The target is a bacterial gamma carbonic anhydrase family protein.

Target sequence: MLYQVGDKRPSVADHVFIAPSADVIGDVRIANDVSIWFNVTLRGDDHYIEIGEGSNIQDNTAVHVAHNYPTTIGRNVTIGHGAIIHGCIIEDHCLIAMGAIILNGAKIGAGSIIAAGAMVGEGKVIPPNSLVAGVPAKVIKEISQEQRDHLARGVDIYKKNIDLYQTLTPLQS

Starting minibinder: GEEELLEKAKEAMKFFRSVYRKLPDDTGLLKSVGREFSAYLIIYFLNFPEEVSEEDFELFQRYVV

The predicted pose of the binder on its target:
């Protein structure tokens, strides 16, 4: 459901999917070809949330902000299930795998992959094209453009599902 | 080294495929394997894309991402 809080309200582009059980609250800016899946919370009350074209945010992920820390998500980003995205910058083409935690002031450089369950601490700067894992998160290796391109097809699956999920129909009772 | 990391990635992928083949309906186990071996499975997909079937890719999306 979309909510206004005070003078802050969501801005949603024309071609998106927002699941019925997702909540989008306050200053949340959603570009075209974005999909927001089930039980996601996007809460842009203390600052703004911006989500770039083609990105997907999967089931049960929470995206929030802090007073001096907006959350910006670039283009063609995948955020897997049950992540916590809090007051951070995620640049274009990143893959944030399920259960990852990214805290205030962190910056995930373009084309990076954050492995499942990794925790990227406050203010941590991850270089572009990095594979990152662990608690606390550490850079494991650099990723080439060719390597990353093989995983990029996942974004296209979610873009196609936007049209399919326009047919989403509640069953009776 | 890199050679050891790639060998562990191959082992993780072999195990993941084995679980899916033998227990395809045990989604809890598949998710657990995907999470436990996430970094190694990602390394496999990055280094051996020609060995990744469409089924492998779909399972990666479902259980690793």
């Amino acid at each position: 459901m979309l909510y206004q809080v005070g003078d802050k309200r969501p801005s949603v582009a024309d071609h998106v999917f927002i699941a019925p059980s997702a909540d989008v609250i306050g200053d949340v800016r959603i570009a075209n070809d974005v999909s927001i899946w089930f039980n996601v919370t996007l809460r842009g009350d203390d600052h703004y949330i911006e989500i770039g074209e083609g990105s997907n945010i999967q089931d049960n992920t929470a995206v929030h902000v802090a007073h001096n820390y907006p959350t910006t998500i670039g283009r063609n980003v995948t955020i897997g299930h049950g992540a916590i995205i809090h007051g951070c910058i995620i640049e274009d083409h990143c893959l944030i795998a399920m259960g990852a935690i990214i805290l205030n002031g962190a910056k995930i450089g373009a084309g990076s992959i954050i492995a499942a369950g990794a925790m990227v601490g406050e203010g941590k700067v991850i270089p572009p094209n990095s594979l990152v894992a662990g608690v606390p998160a550490k850079v494991i290796k650099e990723i080439s453009q060719e390597q990353r391109d093989h995983l990029a097809r996942g974004v296209d699956i979610y873009k196609k599902n936007i049209d399919l999920y326009q047919t989403l129909t509640p069953l009776q009772s | 080294g890199e050679e050891e990391l790639l060998e562990k990635a191959k082992e993780a992928m072999k195990f993941f495929r084995s679980v899916y083949r033998k227990l395809p309906d045990d989604t809890g186990l598949l998710k657990s394997v995907g999470r436990e071996f996430s970094a190694y499975l990602i390394i496999y997909f990055l280094n051996f894309p020609e060995e990744v079937s469409e089924e492998d890719f779909e399972l990666f999306q479902r259980y690793v991402v």

Every structure and every effect on binding described here is a computed prediction rather than a measurement.

## Trial 1

Problem: Is A39V/F45L, in the binder's second helix, a good idea or a bad idea for binding?

Solution: A good idea; predicted affinity rises, and this becomes the running best. Ala39 only grazes the target, whereas the larger Val39 rests against its Ala133. Leu45 keeps the hydrophobic contact that Phe45 makes with target Leu151. Farther along the binder, Val64 and Val65 gain backbone hydrogen bonds to target Met98 and His81, respectively. Either replacement could be responsible.

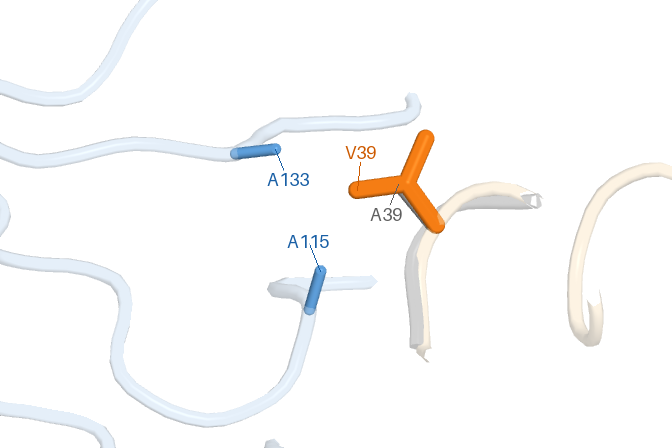
A39V beside target Ala115 and Ala133, with the old side chain gray, the new one orange and target residues blue. Only one of the repeated predictions is pictured each time, with dashes for its possible hydrogen bonds; the description keeps to bonds found in a majority of the models.

## Trial 2

Problem: Is binding gained or reduced with N47Q/F57L?

Solution: Reduced, in the prediction, so the running best stands. Phe57, in the binder's third helix, spreads across target Leu151, Arg153, Gly154 and Ile157, while Leu57 retains only Arg153. Binder position 47 makes little contact with either amide. Lost packing may matter here, though that does not establish a need for a ring.

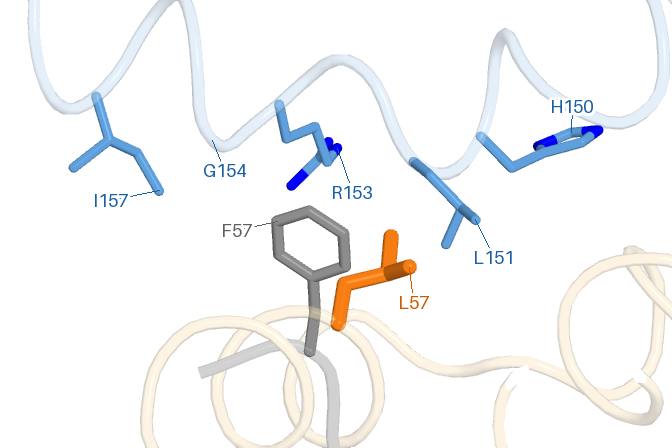
F57L beside target His150, Leu151, Arg153, Gly154 and Ile157.

## Trial 3

Problem: Would you keep the L46F/R62E variant or drop it?

Solution: Drop it; predicted binding suffers badly, and the binder cannot be placed reliably. In the running best, second-helix Leu46 nestles among target Ile113, Ile143 and Gln147, where a rigid ring may be too bulky. Third-helix Arg62 only brushes target Met98, but reversing its charge could also contribute.

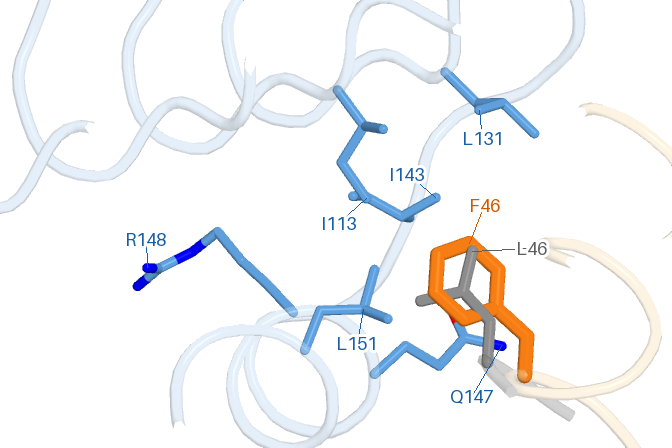
L46F among target residues including Ile113, Ile143 and Gln147.

## Trial 4

Problem: How about L46Q/R62Y: good idea or bad idea?

Solution: Bad idea; predicted binding drops sharply, with no dependable arrangement of the complex. Glutamine is close to leucine in size, but would bring a polar amide against target Ile113 and Ile143, plausibly a poor match. The binder again loses Arg62, so the blame cannot be assigned.

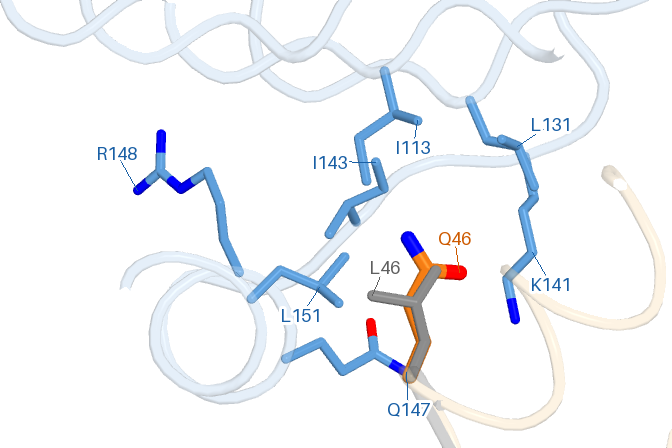
L46Q laid onto the earlier design's pose, near target Ile113, Ile143 and Gln147.

## Trial 5

Problem: Does E2R/R62H increase binding or reduce it?

Solution: It greatly reduces predicted binding and leaves the binder's placement uncertain. In the running best, first-helix Glu2 hardly reaches target Lys141, and Arg62 is similarly peripheral, so the contacts explain little. Arg2 might repel the lysine, or Arg62 might matter indirectly, since all three variants lacking it fare poorly.

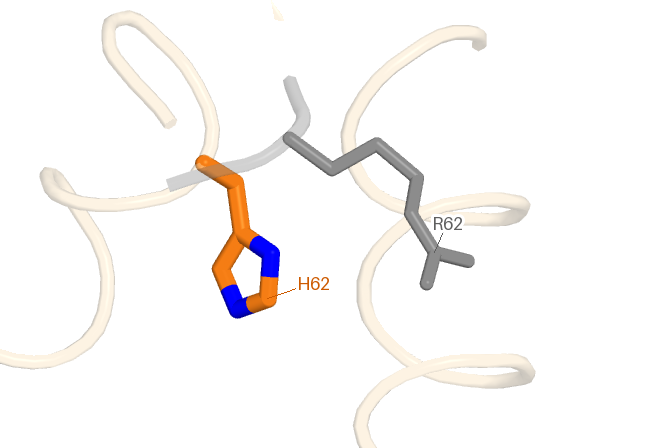
R62H, with no target residue close enough to be drawn.

## Trial 6

Problem: Should the L23Y/N47D variant be kept or dropped?

Solution: Keep it; predicted binding improves, making it the running best. Asn47, in the binder's second helix, merely skims target Lys141 and Gln147. Asp47 has nearly the same shape but a negative charge, and forms a salt bridge with the lysine and a hydrogen bond with the glutamine. These are the likelier source of the gain, since binder loop position 23 has no steady target contact before or after, though an indirect effect remains possible.

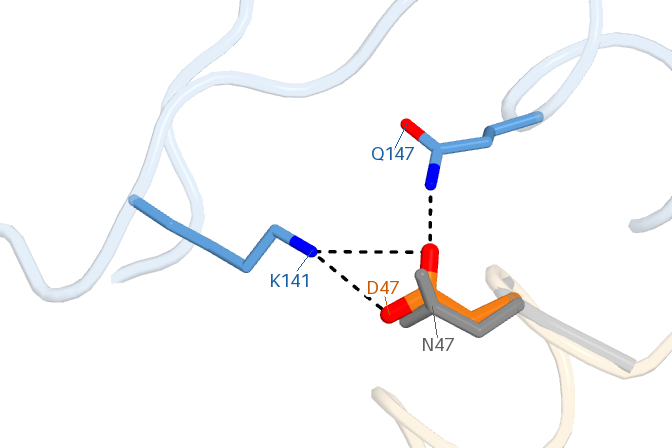
N47D beside target Lys141 and Gln147.

## Trial 7

Problem: Is L45V/V65F a good or a bad idea for binding?

Solution: A bad one; modelled binding drops. The shorter Val45 scarcely reaches target Leu151. At the binder's tip, Phe65 picks up Leu151 and keeps target Leu95, but loses the backbone hydrogen bond to target His81. Binder Val64 also loses its bond to target Met98, and binder Phe60 leaves Leu95. The ring may gain its extra packing by displacing the tail.

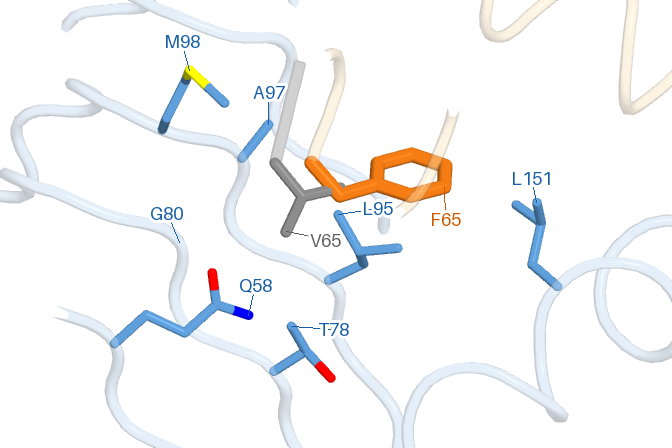
V65F among target residues including Leu95, Met98 and Leu151.

## Trial 8

Problem: With I42M/E54D, is binding gained or reduced?

Solution: Much reduced, as computed. Local contacts do not explain it: second-helix Met42 still lies on target Ile113, Ala115 and Leu131, and third-helix Asp54 still pairs with target Arg153. Elsewhere, binder Phe60 leaves target Leu95, and the backbone bonds from Val64 to target Met98 and from Val65 to target His81 disappear. A longer hydrophobic side chain or a shorter acid may shift the binder enough to loosen its tail.

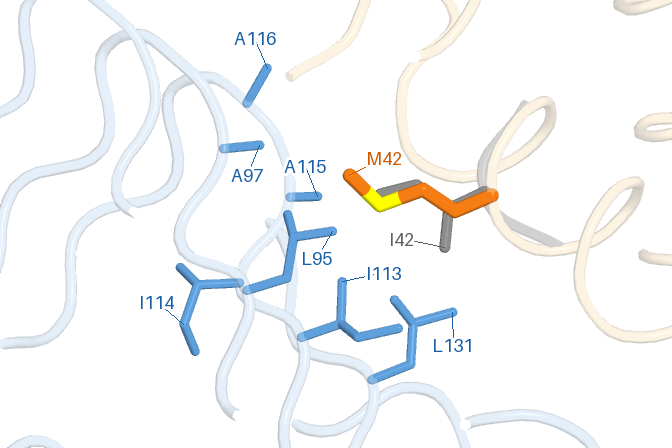
I42M among target residues including Ile113, Ala115 and Leu131.

## Trial 9

Problem: Would you keep L5I/L46Y or drop it?

Solution: Drop it; predicted binding suffers heavily, and no trustworthy pose emerges. First-helix Leu5 only grazes target Ile140, while Leu46 is surrounded by target Ile113, Ile143, Gln147 and Leu151. Tyrosine's result echoes phenylalanine's, suggesting that this site lacks room for an aromatic ring.

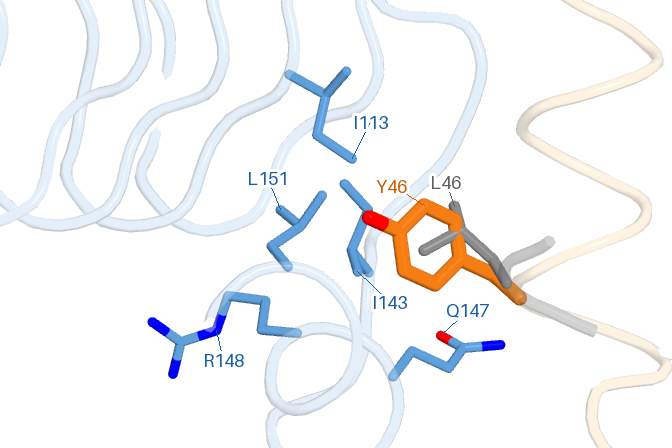
L46Y beside target Ile113, Ile143, Gln147, Arg148 and Leu151.

## Trial 10

Problem: Consider I43F/E54S: good idea or bad idea?

Solution: Bad idea; expected affinity falls steeply. Ser54, short and uncharged, cannot replace the salt bridge from Glu54 to target Arg153. In the binder's second helix, Phe43 leans on target Lys141 in place of Leu131, and Leu46 loses touch with target Ile143. Both the missing charge pair and the disturbed hydrophobic packing could be costly.

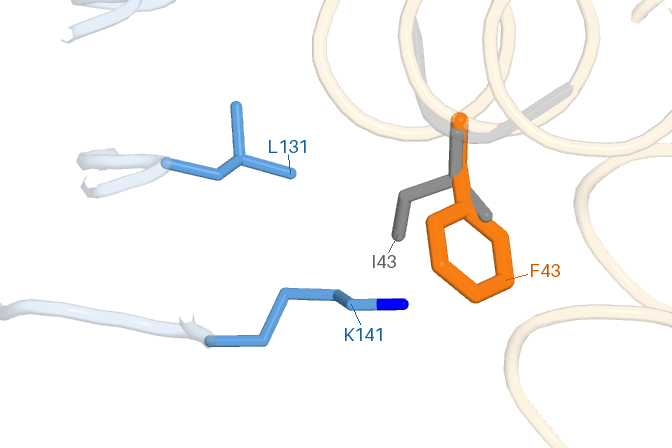
I43F beside target Leu131 and Lys141.

## Trial 11

Problem: Is binding gained or reduced with L5V/F57W?

Solution: Reduced, according to the prediction. Although larger than Phe57, Trp57 covers less of the target's helix, keeping Leu151 and Arg153 but losing Gly154 and Ile157. Its shape may fit this surface less well. Binder Val5 gives up a marginal contact with target Ile140, and binder Val39 comes off target Leu131.

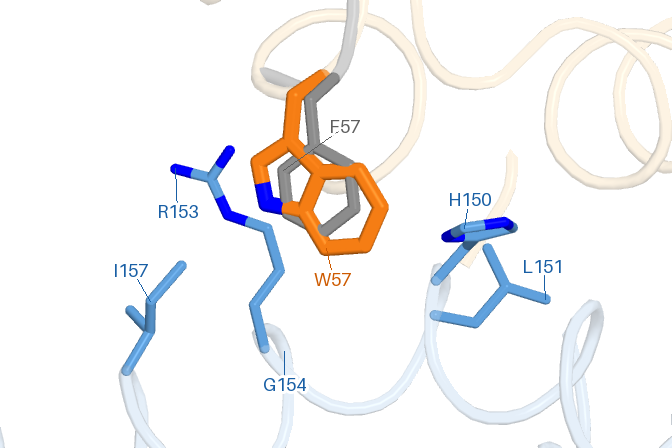
F57W beside target His150, Leu151, Arg153, Gly154 and Ile157.

## Trial 12

Problem: Is L46A/F57V a variant to keep or to drop?

Solution: Keep it; predicted binding improves, and it becomes the running best. Ala46 retains only target Ile143, and Val57 sits on target His150 and Arg153. Meanwhile binder Ile42 gains target Leu151, and target Lys141 acquires packing from binder Ile43 and a salt bridge from binder Glu2. In exchange, binder Val39 leaves target Leu131 and Ala133, and binder Pro49 stops packing against His150. The two smaller side chains may together let the helices settle more favorably.

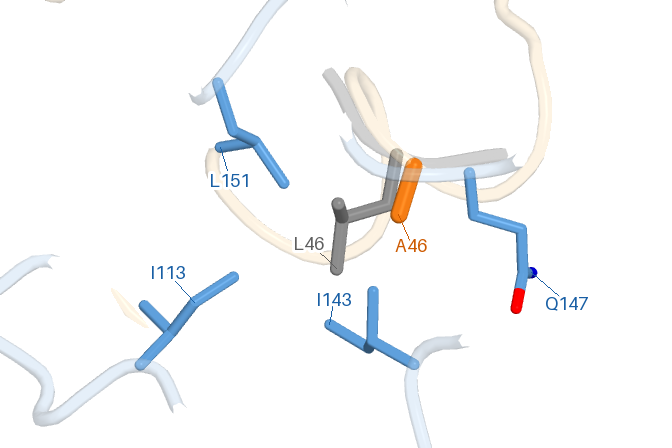
L46A beside target Ile113, Ile143, Gln147 and Leu151.

## Trial 13

Problem: Is F60V/V65E a good idea or a bad idea for binding?

Solution: A bad idea; computed binding drops greatly, and the binder has no reliable placement. In the running best, third-helix Phe60 spans target Leu95 and Leu151, and Val65 also rests on Leu95. Shrinking one and charging the other probably deprives this hydrophobic patch of suitable partners.

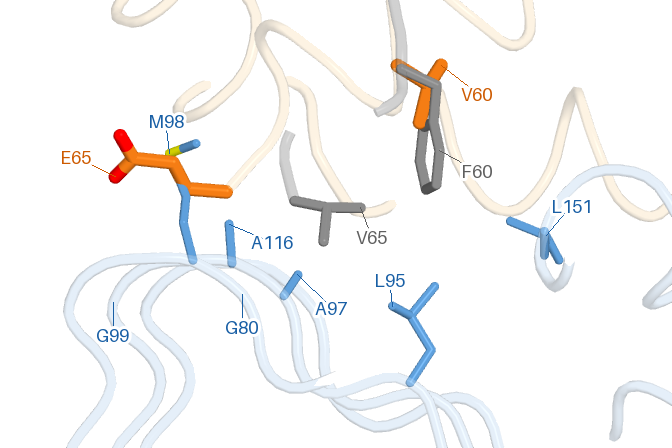
F60V/V65E laid onto the earlier design's pose, near target Leu95, Met98 and Leu151.

## Trial 14

Problem: Does A46L/D47N increase binding or reduce it?

Solution: It reduces predicted binding by a wide margin. Leu46 regains target Ile113, Gln147 and Leu151 and adds a backbone hydrogen bond to Gln147. However, neutral Asn47 forfeits the salt bridge to target Lys141 and its own bond to Gln147, while binder Ile42, Ile43 and Leu45 lose target Leu151, Lys141 and His150, respectively. Richer contact at one position can evidently accompany a poorer fit along the helix.

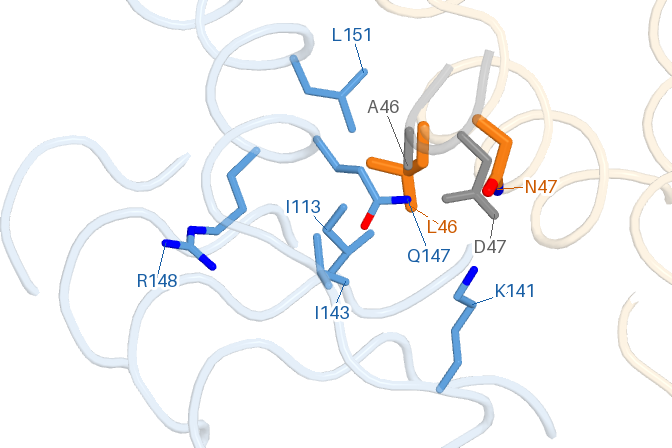
A46L/D47N among target residues including Ile113, Lys141, Ile143 and Gln147.

## Trial 15

Problem: Would you keep the F37Y/L45I variant or drop it?

Solution: Drop it; modelled binding suffers. Ile45 touches target His150 and Leu151 just as Leu45 does, and second-helix position 37 has no lasting target contact with either ring. The visible loss is the salt bridge from binder Glu2 to target Lys141. Isoleucine branches nearer the backbone and might nudge the helix, but the local contacts offer no clear explanation.

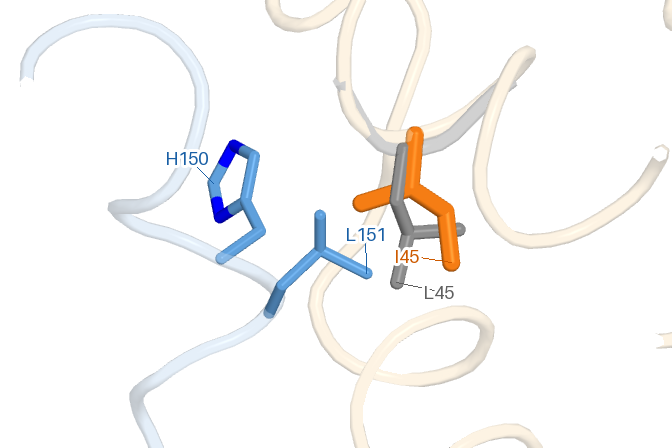
L45I beside target His150 and Leu151.

## Trial 16

Problem: What of L6F/L45A: good idea or bad idea?

Solution: Bad idea; predicted affinity plunges, and the pose becomes uncertain. Alanine is probably too short to cover target His150 and Leu151 as Leu45 does. First-helix Leu6 has no steady target contact, although a ring there could disturb the binder's own fold.

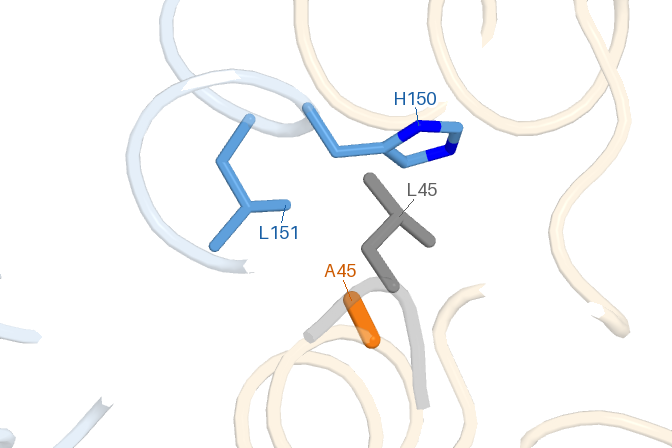
L45A beside target His150 and Leu151.

## Trial 17

Problem: Is binding gained or reduced with Q61N/V65I?

Solution: Greatly reduced in the prediction, which yields no convincing complex. Third-helix Gln61 only brushes target Leu151, Gly154 and Ile157. Binder Val65 lies against target Leu95 while its backbone bonds to target His81 and Met98. As with phenylalanine, extra bulk may upset that arrangement, though the contacts hardly explain so large an effect from such modest replacements.

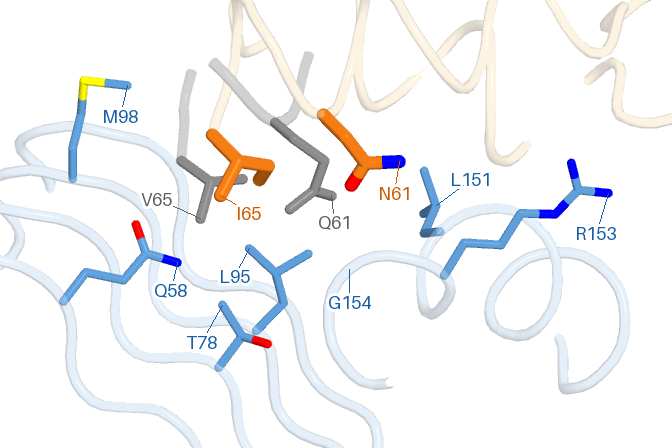
Q61N/V65I among target residues including Leu95, Met98, Leu151 and Gly154.

## Trial 18

Problem: Should L45F/V57F be kept or dropped?

Solution: Drop it; predicted binding suffers severely. Both restored rings lose target His150, with Phe45 resting on target Leu151 and Phe57 on target Arg153 and Gly154. Binder Val39 regains target Leu131 and Ala133, but Ile42 and Ile43 lose target Leu151 and Lys141, respectively, and Ala46 trades target Ile143 for Gln147. The added bulk seems to undo the seating reached in trial 12.

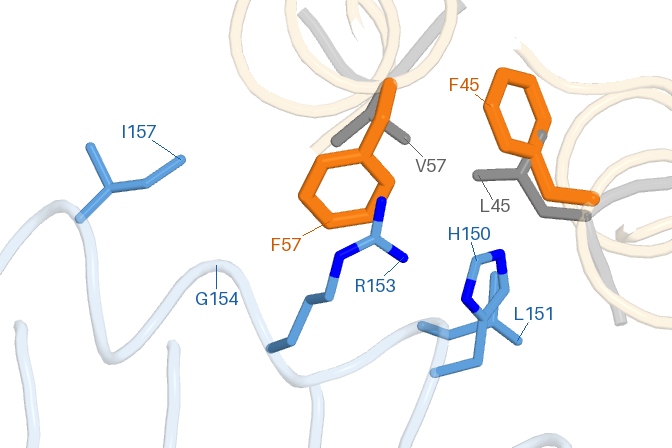
L45F/V57F beside target His150, Leu151, Arg153, Gly154 and Ile157.

## What the predictions favor

The best design overall comes from trial 12. It carries L23Y/A39V/F45L/L46A/N47D/F57V and is predicted to bind far better than the start, with a confidently modelled interface.

Final sequence: GEEELLEKAKEAMKFFRSVYRKYPDDTGLLKSVGREFSVYLIIYLADFPEEVSEEDVELFQRYVV

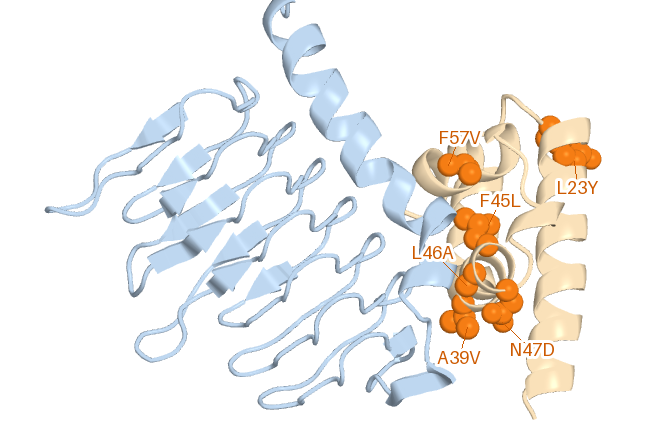
The whole final complex, with the target pale blue, the binder pale orange and side chains that differ from the start as orange spheres.

Because replacements come in pairs, each position's preference is an inference. The predictions favor an aliphatic face on the binder's second helix: Ile42 on target Ile113, Ala115, Leu131 and Leu151, Ile43 on target Leu131 and Lys141, and Leu45 on target His150 and Leu151. Small side chains do best together at binder positions 46 and 57, as alanine and valine.

Around this face, they favor acids opposite the target's positive charges, with binder Asp47 and Glu2 meeting Lys141 and binder Glu54 meeting Arg153. Binder Ser38, never varied, hydrogen bonds to the backbone of target Ala116. Near the binder's end, hydrophobic Phe60 and compact Val65 cover target Leu95, while the backbone of Val64 and Val65 pairs with target Met98, and that of Val65 with target His81 too.

The predictions argue against aromatic or polar residues at binder position 46, departures from leucine at 45, larger or charged residues at 65, and shorter ones at 54 or 60. They also favor leaving Ile42, Ile43 and Arg62 in place, although the arginine's contacts do not reveal why.